# A minibinder interface on a response regulator receiver domain

The target is a response regulator receiver domain-containing protein from Rhodobacterales, and the binder is a helical miniprotein of 69 residues.

Target sequence: MANGTGSPLRDPGDRSVVIVEDDVLIAEDLAWMCRDFDLSVLETFYVGEGTAERILELAPRYVLMDVRLGGAIDGVEVARLVHDEAPSIRVVFVTGSNEPPTIQRINEDHPHRILIKPIAPQDLREAVEG

Starting binder: QSERERVLERFAEFAREAVREFRRTGRMLGAPREFFQKAREVARENPAVSREDQQAAVDRLIELLEAAQ

Co-folded model of the target and the binder:
């Protein structure tokens, strides 16, 4: 029995992720990549409203956060709300373009990583391993 | 409707391609990626295809891959 520590098994709970992305096909592509990396995809959210509260309840290790969510609340605002309550949650921003004002806003939250769509599997793997 | 139906058939074709790729390689990662990429391009070209249609296509892909596993 190689698992002799008695501590809770942290895999896959320690490798958990929530995805916040309003495009179904992009969200599922991200989820599939995460599962291939042995991450547990806890939930996918397609809107910003109410999402920070659910993220905090789920307490994932990572959040893949789309910047633009098509509603009144964007991903930067969701991430700020999450960071205020649980700064240990690692937010990886996903953006469709280099948007200088948005990039500036993102960096003010000290994100774990910023990825540019379309997301290459290697780039995502590095973001959730480091 | 006939344009929507043609797009849905293209999604079904992409899903069958993903299953064939999985059967050929035994690897799940690459086959679904091509489905998502192609479906995304087609959906962008056909805005009448709803989010519900896209979700149904993903659900069908998953069902087919599970059955092939």
């Amino acid at each position: 029995m190689a698992n002799g520590t008695g501590s809770p098994l942290r895999d896959p709970g320690d490798r958990s992720v929530v995805i916040v992305e309003d495009d179904v096909l992009i969200a599922e592509d991200l989820a599939w990549m995460c599962r291939d990396f042995d991450l547990s995809v806890l939930e996918t959210f397609y809107v910003g409203e109410g999402t920070a509260e659910r993220i905090l309840e789920l307490a994932p290790r990572y959040v893949l956060m789309d910047v633009r969510l098509g509603g009144a609340i964007d991903g930067v605002e969701v991430a700020r709300l999450v960071h205020d309550e649980a700064p240990s949650i690692r937010v990886v921003f996903v953006t469709g373009s280099n948007e200088p004002p948005t990039i500036q806003r993102i960096n003010e939250d000290h994100p774990h990583r910023i990825l540019i769509k379309p997301i290459a599997p290697q780039d995502l793997r590095e973001a959730v391993e480091g | 409707q006939s344009e929507r139906e043609r797009v849905l058939e293209r999604f079904a074709e992409f899903a069958r391609e993903a299953v064939r790729e999985f059967r050929r390689t035994g690897r799940m990662l690459g086959a679904p990626r091509e489905f998502f990429q192609k479906a995304r391009e087609v959906a962008r070209e056909n805005p009448a295809v709803s989010r519900e249609d896209q979700q149904a296509a993903v659900d069908r892909l998953i069902e087919l891959l599970e059955a092939a596993q």

The target's site mixes hydrophobic and acidic side chains: V24, L25, I26, E28, D29, W32, M33, D36 and P121 in helices, and D22, D23, Y46 and I119 in loops. The binder faces it with helices 2 and 3. All structures and binding outcomes here are computed, not measured. Each trial makes one or more swaps in the parent, the best design so far.

## Helix 2 and its partners in helix 3

What does F36T, in the binder's helix 2, do? It is strongly disfavored by the calculation. The parent's F36 lies against the target's E28, D29 and W32, whereas the variant has no reliable pose. Threonine is probably too small to cover that surface.

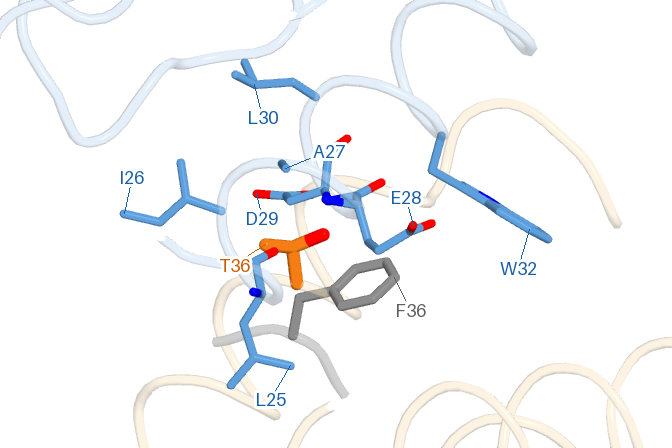
F36T laid onto the parent's pose near target E28, D29 and W32, with the old side chain gray, the new one orange and target residues blue. Only one of the repeated predictions is pictured each time, with dashes for its possible hydrogen bonds; some don't hold up in repeat predictions, and the text doesn't count them.

How do R33L, F36P, R51M and L65M fare together? They score far below the parent. Binder R33 had formed a salt bridge with target D29, and R51 a hydrogen bond to the backbone of target D22. Leucine and methionine can do neither, and proline may distort helix 2. No dependable complex emerges, and no one swap can be blamed.

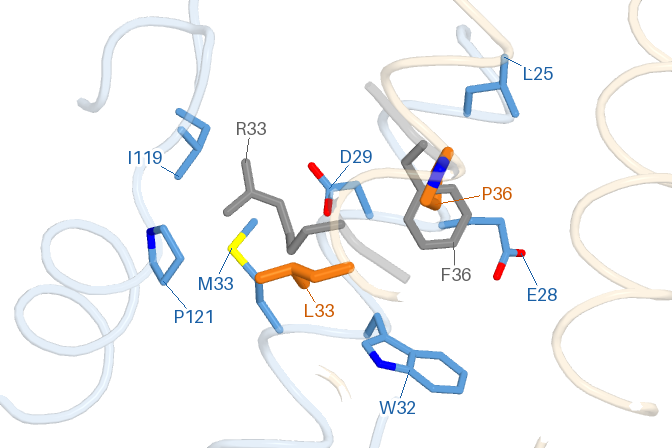
F36P and R33L overlaid on the parent's pose near target D29, W32 and M33.

What follows from K38N, also in helix 2? Predicted binding is essentially unchanged. Neither lysine nor asparagine keeps steady contact with the target, which likely explains the indifference. The parent stays.

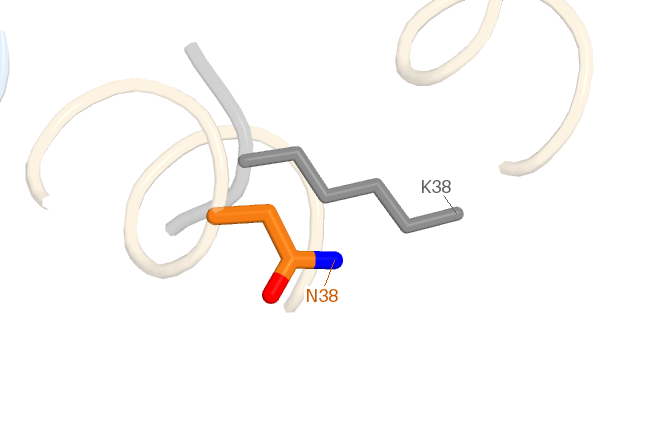
K38N, with no target residue close enough to draw.

How does the set M28L, L29Y, R40W and Q54I compare? It underperforms badly in silico. In the parent, M28 and L29 touch target W32, while R40 and Q54 touch target L25. The variant's placement is uncertain. The new rings may crowd the interface, though the swaps cannot be judged separately.

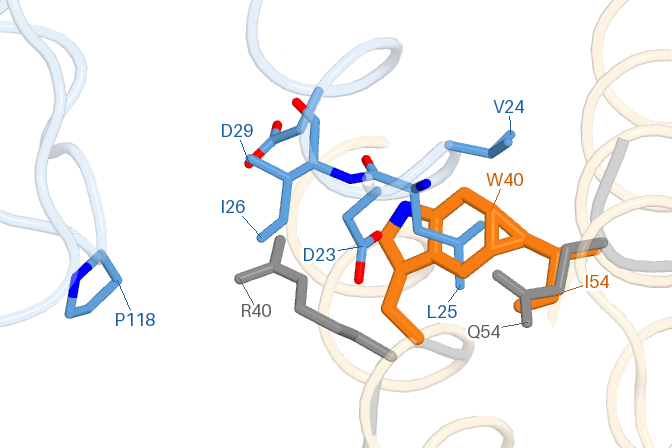
R40W and Q54I on the parent's pose near target V24, L25 and I26.

What happens with L29I, R33E, F36L and R51P? Predicted binding is much weaker. The model cannot place this binder with confidence. Plausible causes include a glutamate facing target D29 where arginine had complemented it, the loss of the F36 ring, and a proline in helix 3.

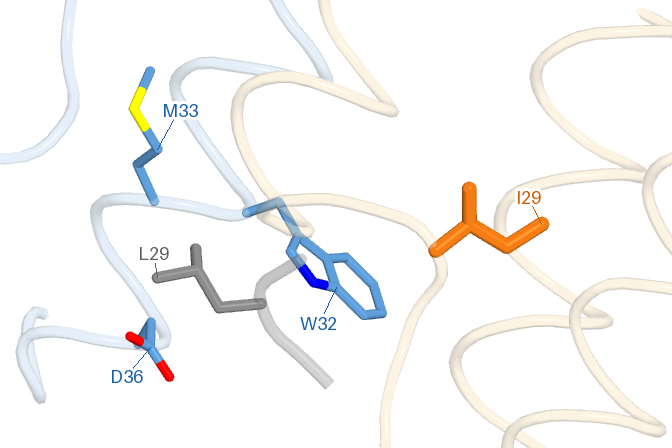
L29I overlaid on the parent's pose near target W32, M33 and D36.

Where do P32F, F36N, R51N and L65Y leave the design? It falls far below the parent. Binder P32, F36 and L65 all rested against target W32, so much of that tryptophan's surroundings changes at once. Added bulk at 32 and 65 and lost bulk at 36 could each explain why no clear pose forms.

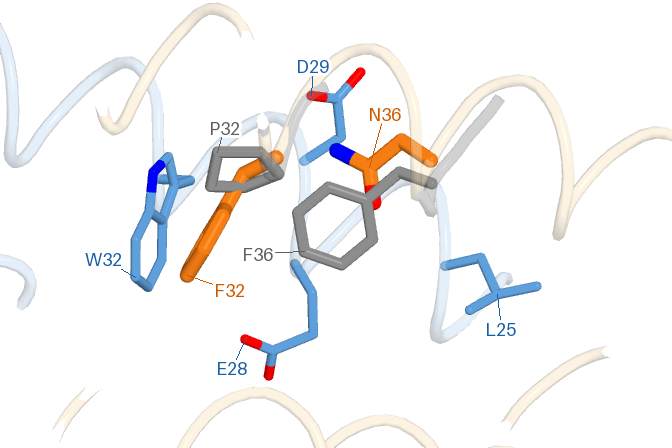
F36N and P32F on the parent's pose near target E28, D29 and W32.

What about F36Q alone? The calculation heavily disfavors it. Glutamine is longer than threonine, yet it too yields no trustworthy complex. Both single swaps suggest that a polar side chain cannot replace the broad nonpolar face that F36 presents to target E28, D29 and W32.

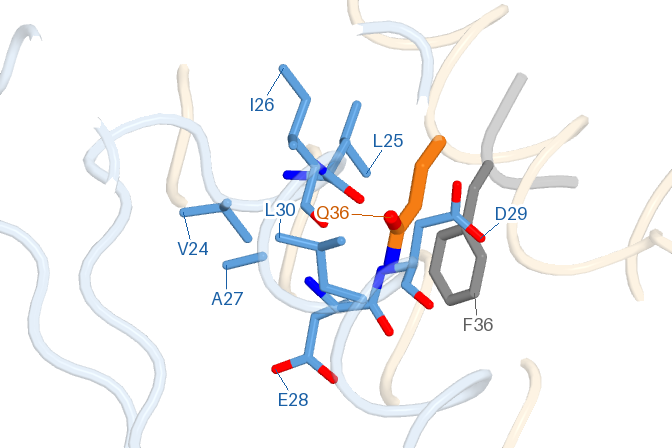
F36Q laid onto the parent's pose near target L25, E28 and D29.

## The surfaces around target L25 and D29

What is the effect of A39I in helix 2? The variant scores far below the parent. Binder A39 sits against target L25, and with isoleucine there the pose becomes unreliable. A hydrophobic neighbor does not guarantee room for more carbon, and this gap appears to be tight.

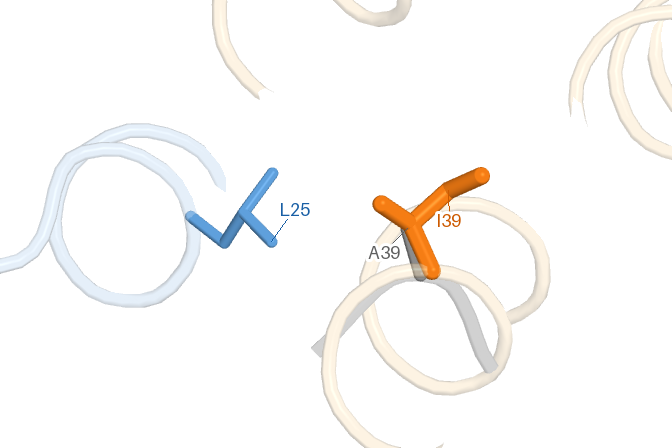
A39I beside target L25.

How does R33K perform? It comes out about level in silico. Arginine bridged to target D29 and touched M33, while lysine leans on target P121 instead. That salt bridge therefore seems dispensable, at least when a long, positive side chain remains. The parent keeps R33.

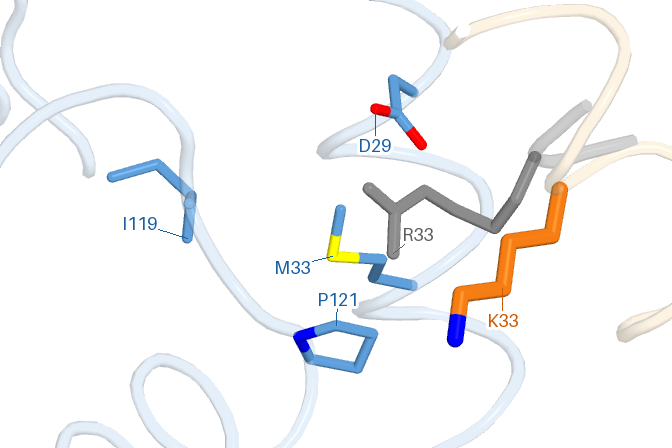
R33K with target D29, M33, I119 and P121.

What comes of combining R33E, A39V, R40K and L65R? Predicted binding is far weaker. The parent's contacts with target D29, L25, I26 and W32 give way to an uncertain pose. Reversing the charge at 33 and enlarging 39 are both suspects, as is putting a charge beside target W32.

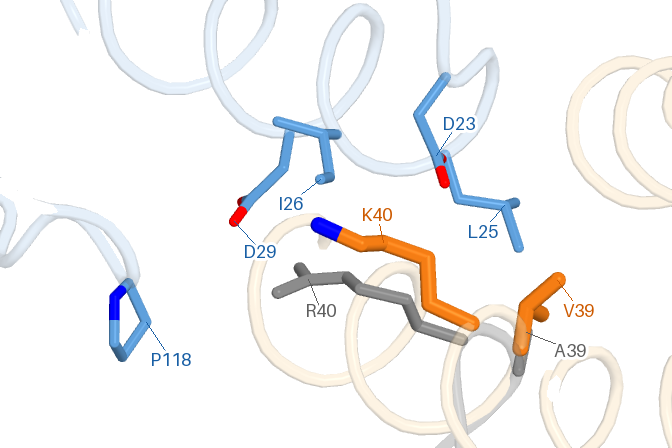
R40K and A39V overlaid on the parent's pose near target D23, L25 and I26.

And A39M by itself? It underperforms by a wide margin in silico. Methionine is flexible and unbranched, but it too leaves no convincing pose where alanine met target L25. Size, more than branching, seems to be the difficulty.

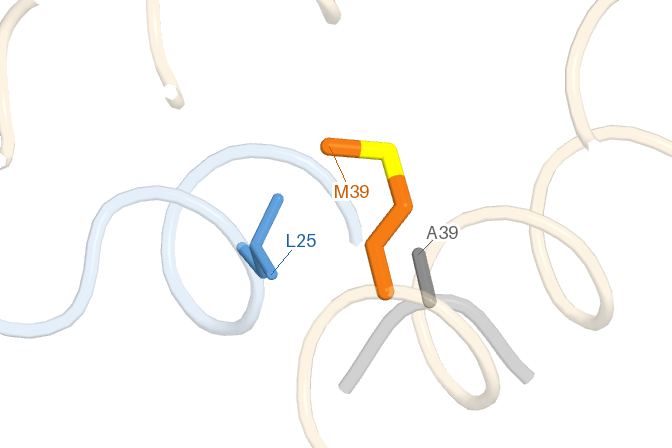
A39M beside target L25.

## The start of helix 2 and the wider interface

What do V7A, R27N, M28L and Q37S do as a group? They are favored by the calculation, and this design becomes the parent. Binder positions 7 in helix 1, 27 in a loop and 37 in helix 2 have no steady target contact before or after. L28 only grazes target W32, which M28 had pressed against. The contacts do not explain the gain, and no single swap can claim it.

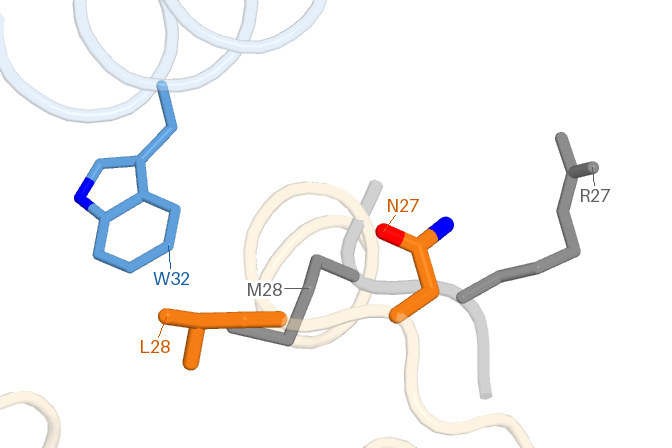
M28L and R27N near target W32.

How do L28F, R33Q, F35L and R51E fare? They score far below the new parent. There, binder L28 and F35 merely brush target W32 and L25, R33 touches target P121, and R51 hydrogen-bonds to the D22 backbone while lying against V24 and Y46. The variant has no dependable pose. Removing two positive charges and adding a negative one may suit this acidic site poorly.

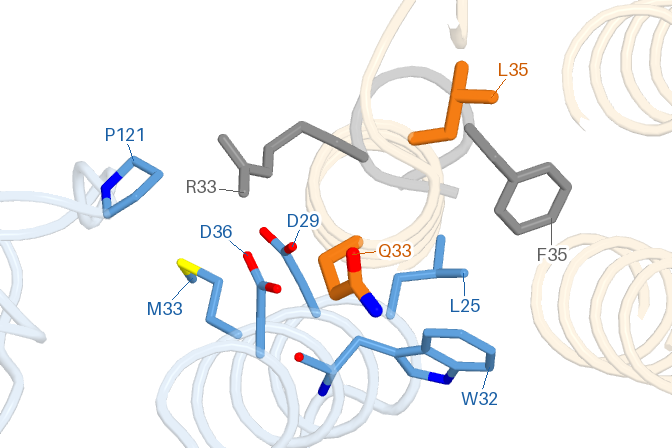
R33Q and F35L on the parent's pose near target L25, D29 and P121.

What does P32A change? Predicted binding is stronger, and the swap is carried forward. Like proline, alanine rests on target W32. Nearby, binder L28 now settles against W32, R33 against target D29, and L29 against target M33 while leaving target R35. Alanine restores a backbone NH and favors a helix, which may help this stretch seat itself.

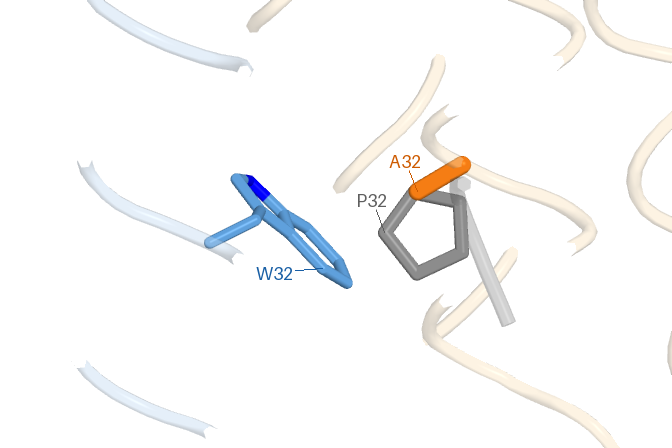
P32A beside target W32.

What results from L28W, F36M, R40Y and R51F? The set is sharply disfavored by the calculation. The parent's R40 now forms a salt bridge with target D23, which tyrosine cannot make, and phenylalanine cannot supply the R51 hydrogen bond. With the F36 ring also gone and position 28 enlarged, the uncertain pose has several possible causes.

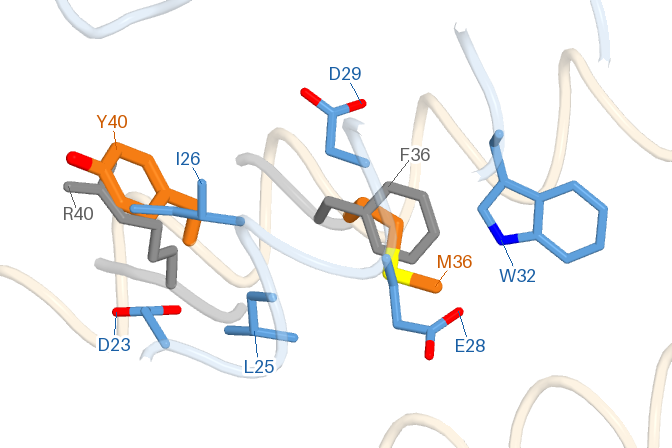
F36M and R40Y near target D23, L25, D29 and W32.

How does A32Y compare? It scores far below the parent. Alanine fits close against target W32, whereas tyrosine gives no reliable complex. Aromatic rings can stack, but this position apparently lacks the space for one.

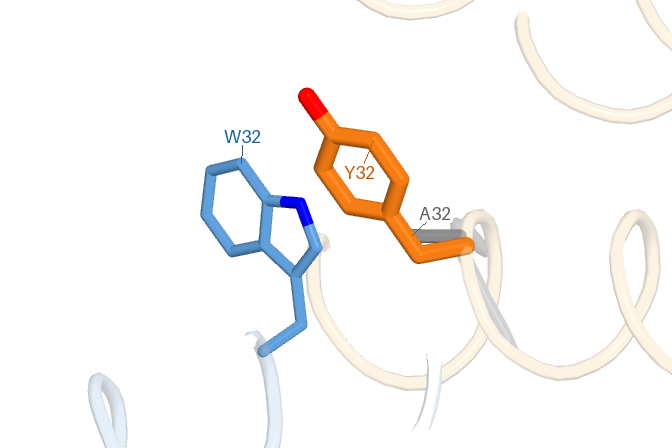
A32Y beside target W32.

What happens with R24A, L28M, A32P and E34R? Predicted binding is much weaker. The restored M28 and P32 still touch target W32, and binder positions 24 and 34 make no steady target contact either way. Binder L29 shifts from target W32 to P121. Undoing P32A probably contributes, but these modest contact changes do not account for so large a drop.

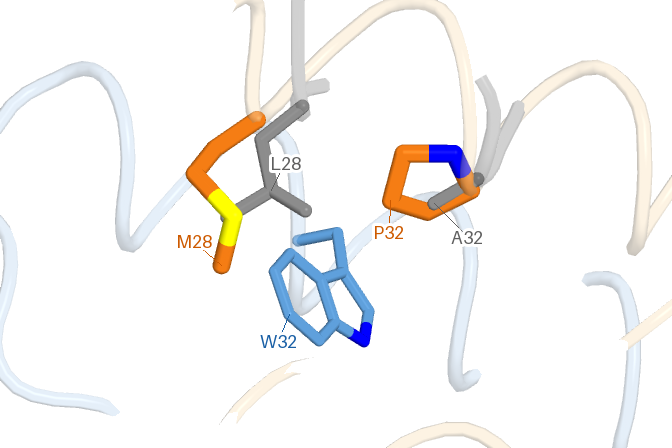
L28M and A32P near target W32.

What do R33N, F36I, R51Q and I62L do? They underperform severely in silico. The parent's R33 bridges to target D29 and hydrogen-bonds to the I119 backbone, while F36 and I62 both touch target W32. The variant cannot be placed confidently. Shorter side chains at 33 and 51 may not reach their partners, and isoleucine lacks the F36 ring, but their separate effects are unknown.

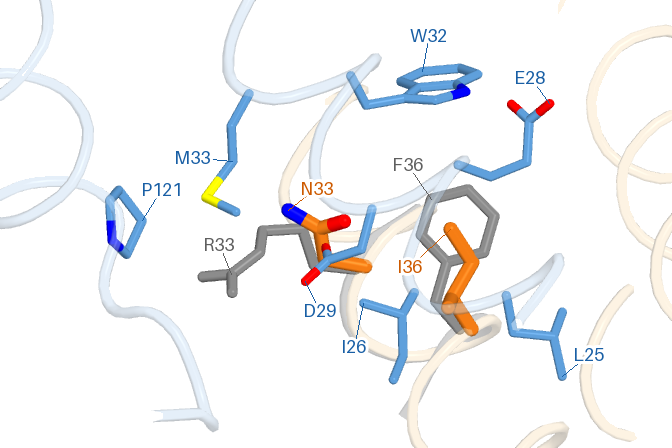
R33N and F36I overlaid on the parent's pose near target D29, W32 and P121.

## What the target asks of a binder

The best design carries V7A, R27N, M28L, P32A and Q37S. It scores far above the starting binder, and its interface is predicted with confidence.

Final binder: QSERERALERFAEFAREAVREFRRTGNLLGAAREFFSKAREVARENPAVSREDQQAAVDRLIELLEAAQ

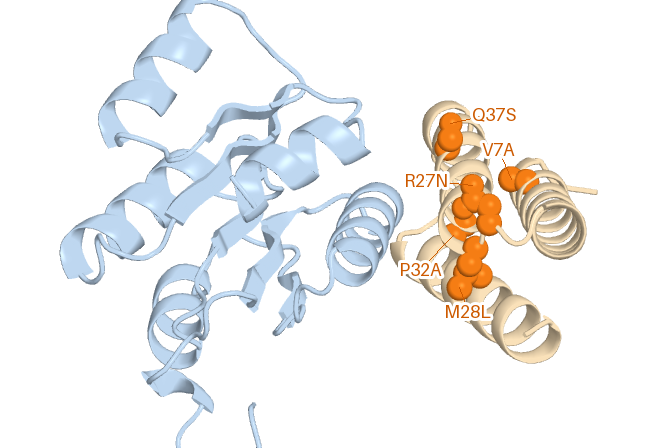
The whole final complex, with the target pale blue, the binder pale orange and side chains that differ from the start as orange spheres.

The predictions favor a close, nonpolar fit around target W32, supplied by binder L28, L29, A32, F36, I62 and L65. Position 36 does best as phenylalanine: threonine and glutamine each cost a great deal alone, and other replacements appear only in poorly scoring combinations. Positions 32 and 39 favor alanine, against target W32 and L25 respectively. Helix 3 extends the contact, with Q54 on target V24 and L25, and V58 on target E28.

Around this core, the models favor long, positive side chains: R33 by target D29, R40 by D23, and R51 at the D22 backbone. Lysine serves about equally at 33, while R40 and R51 change only alongside other swaps, so their individual importance is less certain. The calculations argue against bulk at 32 or 39, polar replacements for F36 and, more tentatively, acidic residues facing this already acidic site.